# Interface mutations in a minibinder against a Mycetocola phosphotransferase

A loop phenylalanine, directly followed by an aspartate, marks the binding site on the target, an aminoglycoside phosphotransferase family protein from Mycetocola. All structures and effects on binding described here come from computation, not experiment.

Target sequence: MTHLPAADIRIDEALVSELLRSGAPALAHHAPVASGEGFDAVMYRVGPAHAVRLPRRAHAADLIEIEQRWLPVLSEGVATQTPVALLAGKACAEFPRPWSIVPWIEGETVASLPVAERSQVAADLARFVADFQRAAPASAPANAYRGVPLQNRDHDVRGRLLGDTIPQSPELLEIWEQALRAPVWNGPALWLHGDLHPGNLIALDGALTGVIDFGDLTAGDPATDVATAWLTLNKEDRAVFFETFEPSYDLDEPLLERAQGWALLMATAILSAVPDNTNLVGIARHTLDQLLTEERGLF

Starting minibinder, 73 residues: MLTEEEAKEKLDKLMDYMSLLTLGEATPEQKREFAELFEFFDNNQDIMKRLAGGDFERYYFRLKPFYEKVINE

That phenylalanine, target F39, meets binder helices 3 and 4. Helix 4 also reaches the target's acidic D40, D213 and D216 and its basic R146, R153 and R160, while helix 1 lies along target R57, A58 and H59. Each step mutates the working design, the best binder up to that point.

## Step 1: L11F

The L11F variant is predicted to be a stronger binder than the starting design. In helix 1, L11 only grazes target H3, whereas F11 rests against H3, P5 and F39. The larger ring probably covers nonpolar surface that leucine cannot reach. L11F is carried forward.

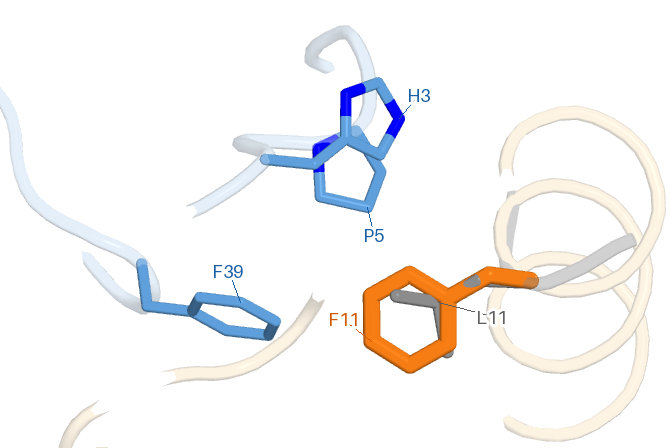
L11F beside target H3, P5 and F39, with the old side chain gray, the new one orange and target residues blue. Dashes in these pictures mark polar contacts in a single prediction; the text goes by what most predictions agree on, which may be fewer bonds.

## Step 2: E57V

Carrying E57V, the modelled complex appears far less stable than that of the working design. E57 in helix 4 forms salt bridges with target R146, R153 and R160, despite the nearby like charge of D156. With valine, the binder cannot be placed reliably, probably because the arginine cluster loses its countercharge. E57 stays.

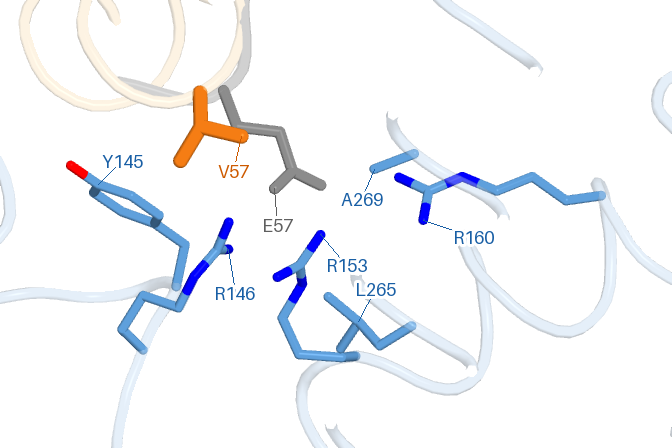
E57V laid onto the earlier pose, near target R146, R153 and R160.

## Step 3: G53I/F61L

The predicted outcome of G53I/F61L for target engagement is a large loss. The binder's loop residue G53 lightly brushes target T2, A273 and V274, and F61 in helix 4 lies against A144 and Y145. The variant has no dependable pose. Isoleucine may crowd the loop, or leucine may replace the ring poorly; the effects cannot be separated. Neither mutation is kept.

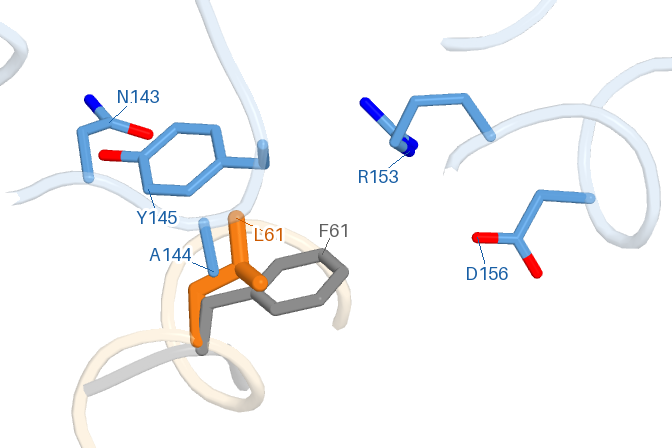
F61L laid onto the earlier pose, near target A144, Y145 and R153.

## Step 4: D16N

With D16N introduced, computed affinity holds about steady. The salt bridge from helix 1 to target R57 becomes a hydrogen bond. Among other shifts, binder M15 gains a backbone hydrogen bond to R57, while F11 and L51 stop packing against target H3. The charge at position 16 seems dispensable, but the working design keeps D16.

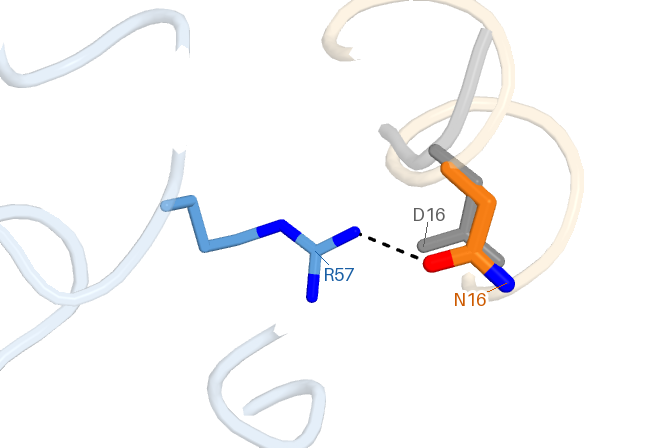
D16N beside target R57.

## Step 5: F61K

Predicted affinity following F61K decreases sharply relative to the working design. The ring that lay against target A144 and Y145 is gone, and no clear binding mode emerges. Lysine offers no flat packing face and may be repelled by nearby target R153. F61 is retained.

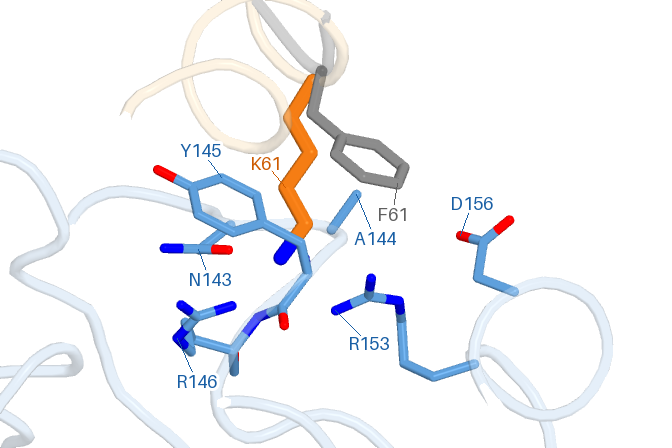
F61K superimposed on the earlier pose, with target A144, Y145, R146 and R153.

## Step 6: S19A

Following S19A, the complex shows severely impaired binding in the model. S19 in helix 1 sits against target A58, and the alanine variant cannot be positioned with confidence. That contact alone does not explain so large an effect, although the position may need a polar group. S19A is dropped.

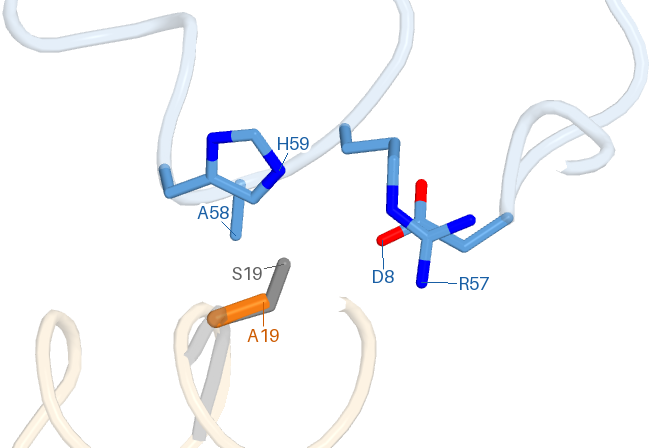
S19A laid onto the earlier pose, near target D8, R57, A58 and H59.

## Step 7: M15E

The M15E variant is predicted to be a much weaker binder than the working design. M15 in helix 1 nestles against target P5 and H59, whereas the variant has no reliable placement. Burying a carboxylate against these rings probably costs too much in lost hydration. The mutation is discarded.

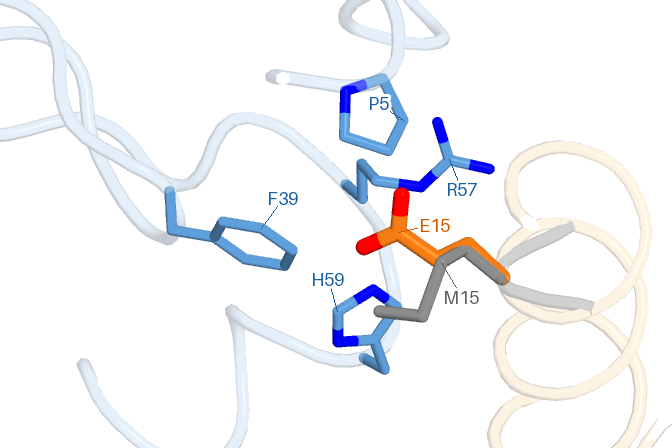
M15E superimposed on the earlier pose, with target P5, F39, R57 and H59.

## Step 8: D16R

Carrying D16R, the modelled complex appears about as stable as before. The salt bridge to target R57 disappears, and R16 hardly reaches that residue. Binder R50 gains a backbone hydrogen bond with target T2, while F11 leaves H3. Tolerance of a reversed charge again suggests that this bridge contributes little. D16 stays.

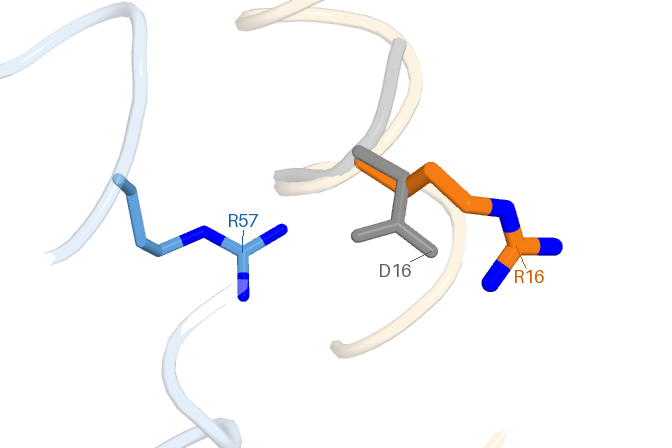
D16R beside target R57.

## Step 9: D55N/R58K

The computed outcome of D55N/R58K is essentially no change in engagement. In helix 4, N55 leans on target F39 as D55 did. Binder R58 pairs with target D40, D213 and D216, but K58 keeps only the D40 bridge and packing against Y145. New links from binder Y59 to target H59 and from binder R62 to target D62 may compensate. Neither mutation is adopted.

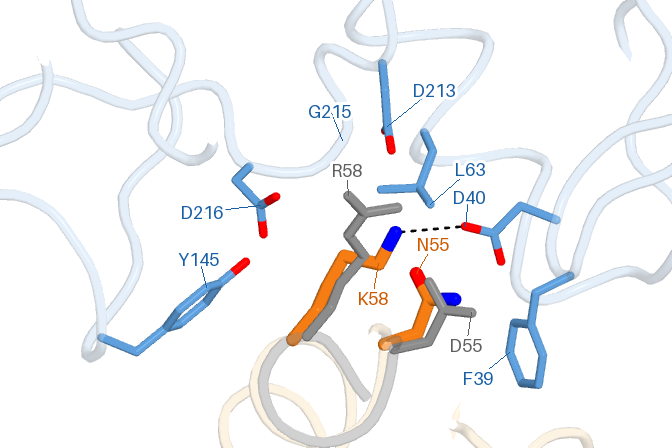
D55N/R58K among target F39, D40, Y145, D213 and D216.

## Step 10: G53Q

With G53Q introduced, predicted affinity falls steeply. Glutamine packs against target T2 and V274, which glycine only skims, so the contacts do not explain the loss. The binder loop may need glycine's small size or backbone freedom, which would also fit G53I/F61L. G53 is retained.

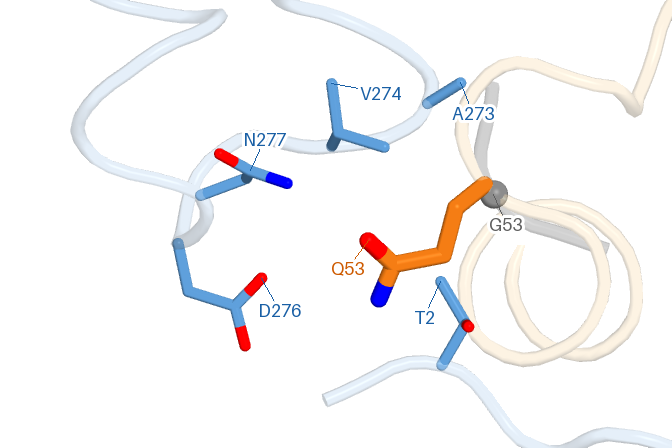
G53Q near target T2, A273 and V274.

## Step 11: K8E

Computed affinity following K8E increases over that of the working design. Both side chains rest on target H3 from helix 1, and binder F11 loses its own contact with H3, so packing offers no explanation. Longer-range electrostatics may favor the acid. K8E joins L11F in the working design.

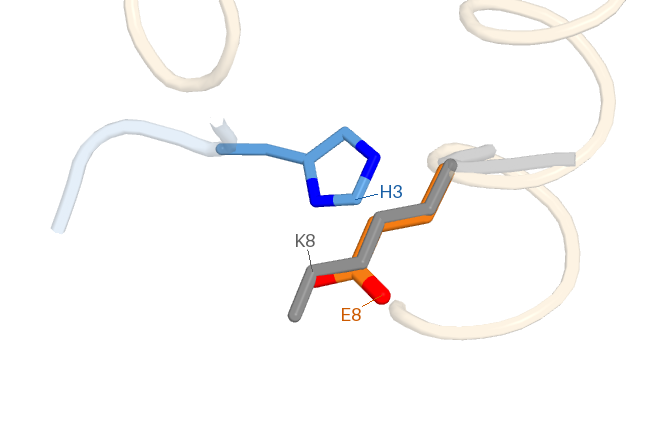
K8E beside target H3.

## Step 12: R58G

Following R58G, the complex shows greatly impaired predicted binding. Glycine removes the salt bridges to target D40, D213 and D216 and the packing against Y145 and G215, leaving no trustworthy pose. Since lysine is tolerated alongside D55N, this acidic pocket probably needs a long cationic side chain; glycine may also destabilize helix 4. R58 stays.

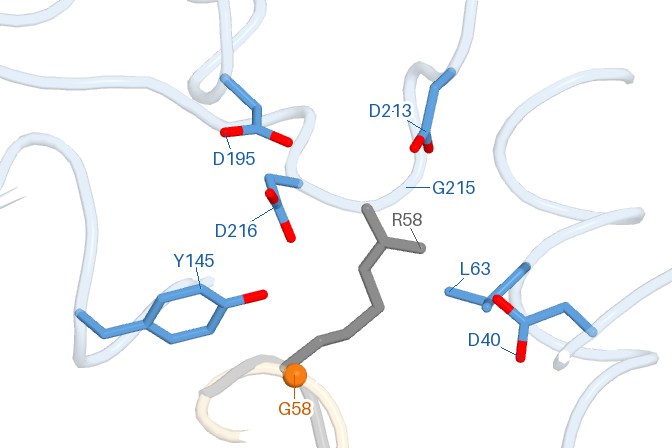
R58G laid onto the earlier pose, near target D40, Y145, D213 and D216.

## Step 13: D16W/R58K

The D16W/R58K variant is expected to bind far more weakly than the working design. W16 gives up the bridge to target R57 and finds no lasting partner, while K58 again loses target D213 and D216. Binder F11, D12 and M15 also lose packing against target P5, H3 and R57, respectively. Tryptophan may disturb helix 1, but R58K now sits in a different background, so neither can be blamed alone. Both are dropped.

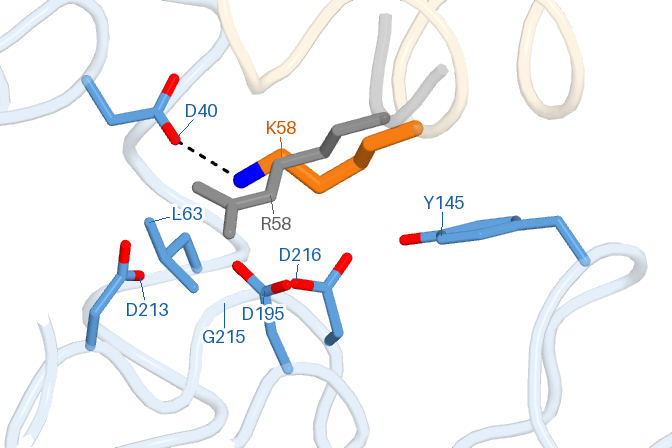
R58K among target D40, Y145, D213 and D216.

## Step 14: M15F/F61Y

Carrying M15F/F61Y, the modelled complex appears less stable than that of the working design. Binder position 15 trades target F39 and R57 for H59. Y61 preserves the packing against target Y145 and R153 and adds a hydrogen bond to D156. That bond may not repay the cost of desolvating the hydroxyl, or the shift in helix 1 may be unfavorable. The pair is not kept.

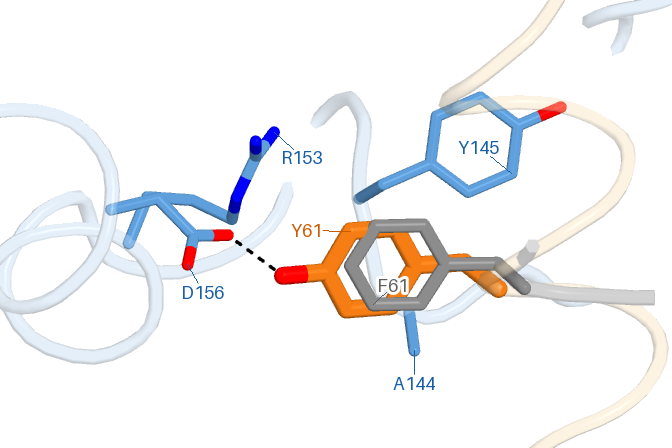
F61Y beside target A144, Y145, R153 and D156.

## Step 15: Y59D

The predicted outcome of Y59D is a large loss of engagement. Y59 in helix 4 fits against target F39, D40 and H59 and hydrogen-bonds to D40 and H59. The variant cannot be placed with any certainty, plausibly because aspartate removes the ring and brings a like charge toward D40. Y59 is retained.

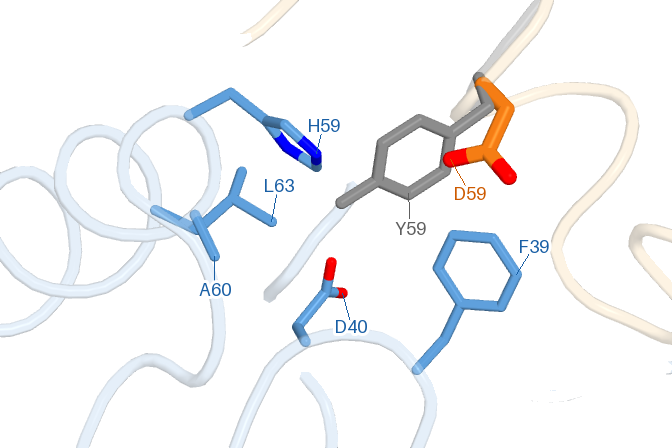
Y59D superimposed on the earlier pose, with target F39, D40 and H59.

## Step 16: M15F/S19D

With M15F/S19D introduced, predicted affinity rises. F15 packs against target P5, F39 and H59, where methionine met F39 and R57. D19 keeps serine's contact with target A58 and its hydrogen bond to the H59 backbone, and adds a salt bridge to R57 despite approaching target D8. Binder R58 also exchanges target D40 for D195. Ring packing and the new charge pair may both help, but neither mutation is tested alone. Both are carried forward.

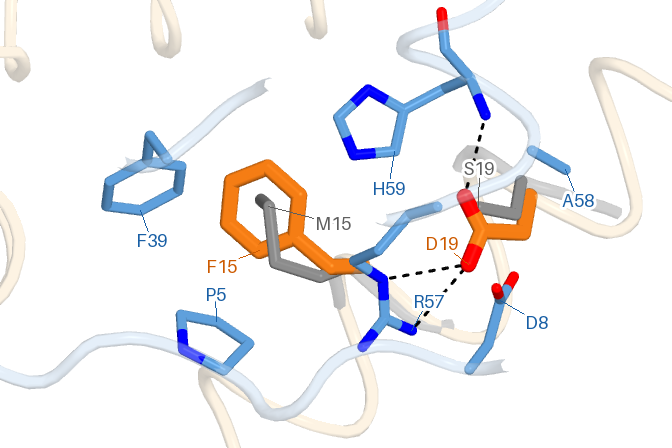
M15F/S19D among target P5, D8, F39, R57, A58 and H59.

## Step 17: R50M

Computed affinity following R50M is roughly maintained. In helix 3, R50 makes only glancing contact with target M1 and T2, whereas M50 lies against M1 and forms a backbone hydrogen bond with T2. Such contacts may be worth little at a potentially mobile chain end. R50 stays.

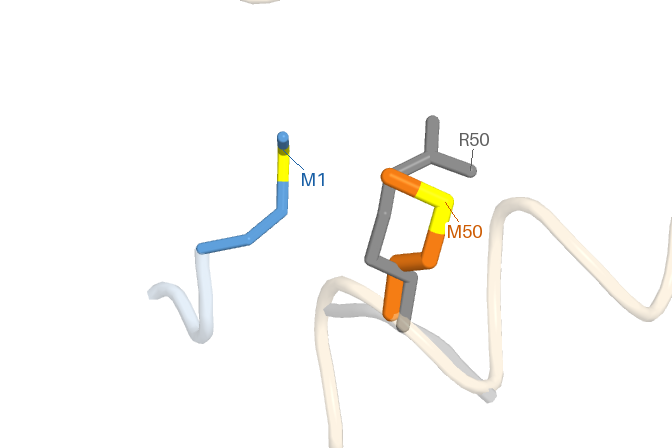
R50M beside target M1.

## The final design: K8E/L11F/M15F/S19D

The best design overall is predicted to bind far better than the starting one, and its interface is modelled with confidence.

Final sequence: MLTEEEAEEKFDKLFDYMDLLTLGEATPEQKREFAELFEFFDNNQDIMKRLAGGDFERYYFRLKPFYEKVINE

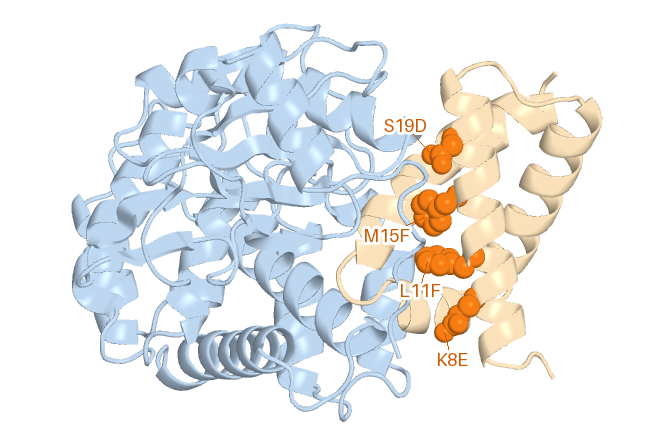
The whole final complex, with the target pale blue, the binder pale orange and the K8E, L11F, M15F and S19D side chains as orange spheres.

## What this target wants from a binder

On binder helix 4, the predictions favor complementary charges interspersed with rings. An acid at 57 faces target R146, R153 and R160, and a long cation at 58 enters the aspartate pocket. Tyrosine at 59 meets target F39, D40 and H59, and phenylalanine at 61 covers Y145.

On helix 1, they favor phenylalanine at 11 against target P5 and F39, glutamate over lysine at 8, and the combination of phenylalanine at 15 with aspartate at 19. Binder positions 16 and 50 are more permissive, although tryptophan at 16 fares badly together with R58K.

The predictions argue against removing the charges at binder 57 and 58, putting charges at the packing positions 15, 59 and 61, reducing 19 to alanine, or replacing the loop glycine at 53 with a bulky residue.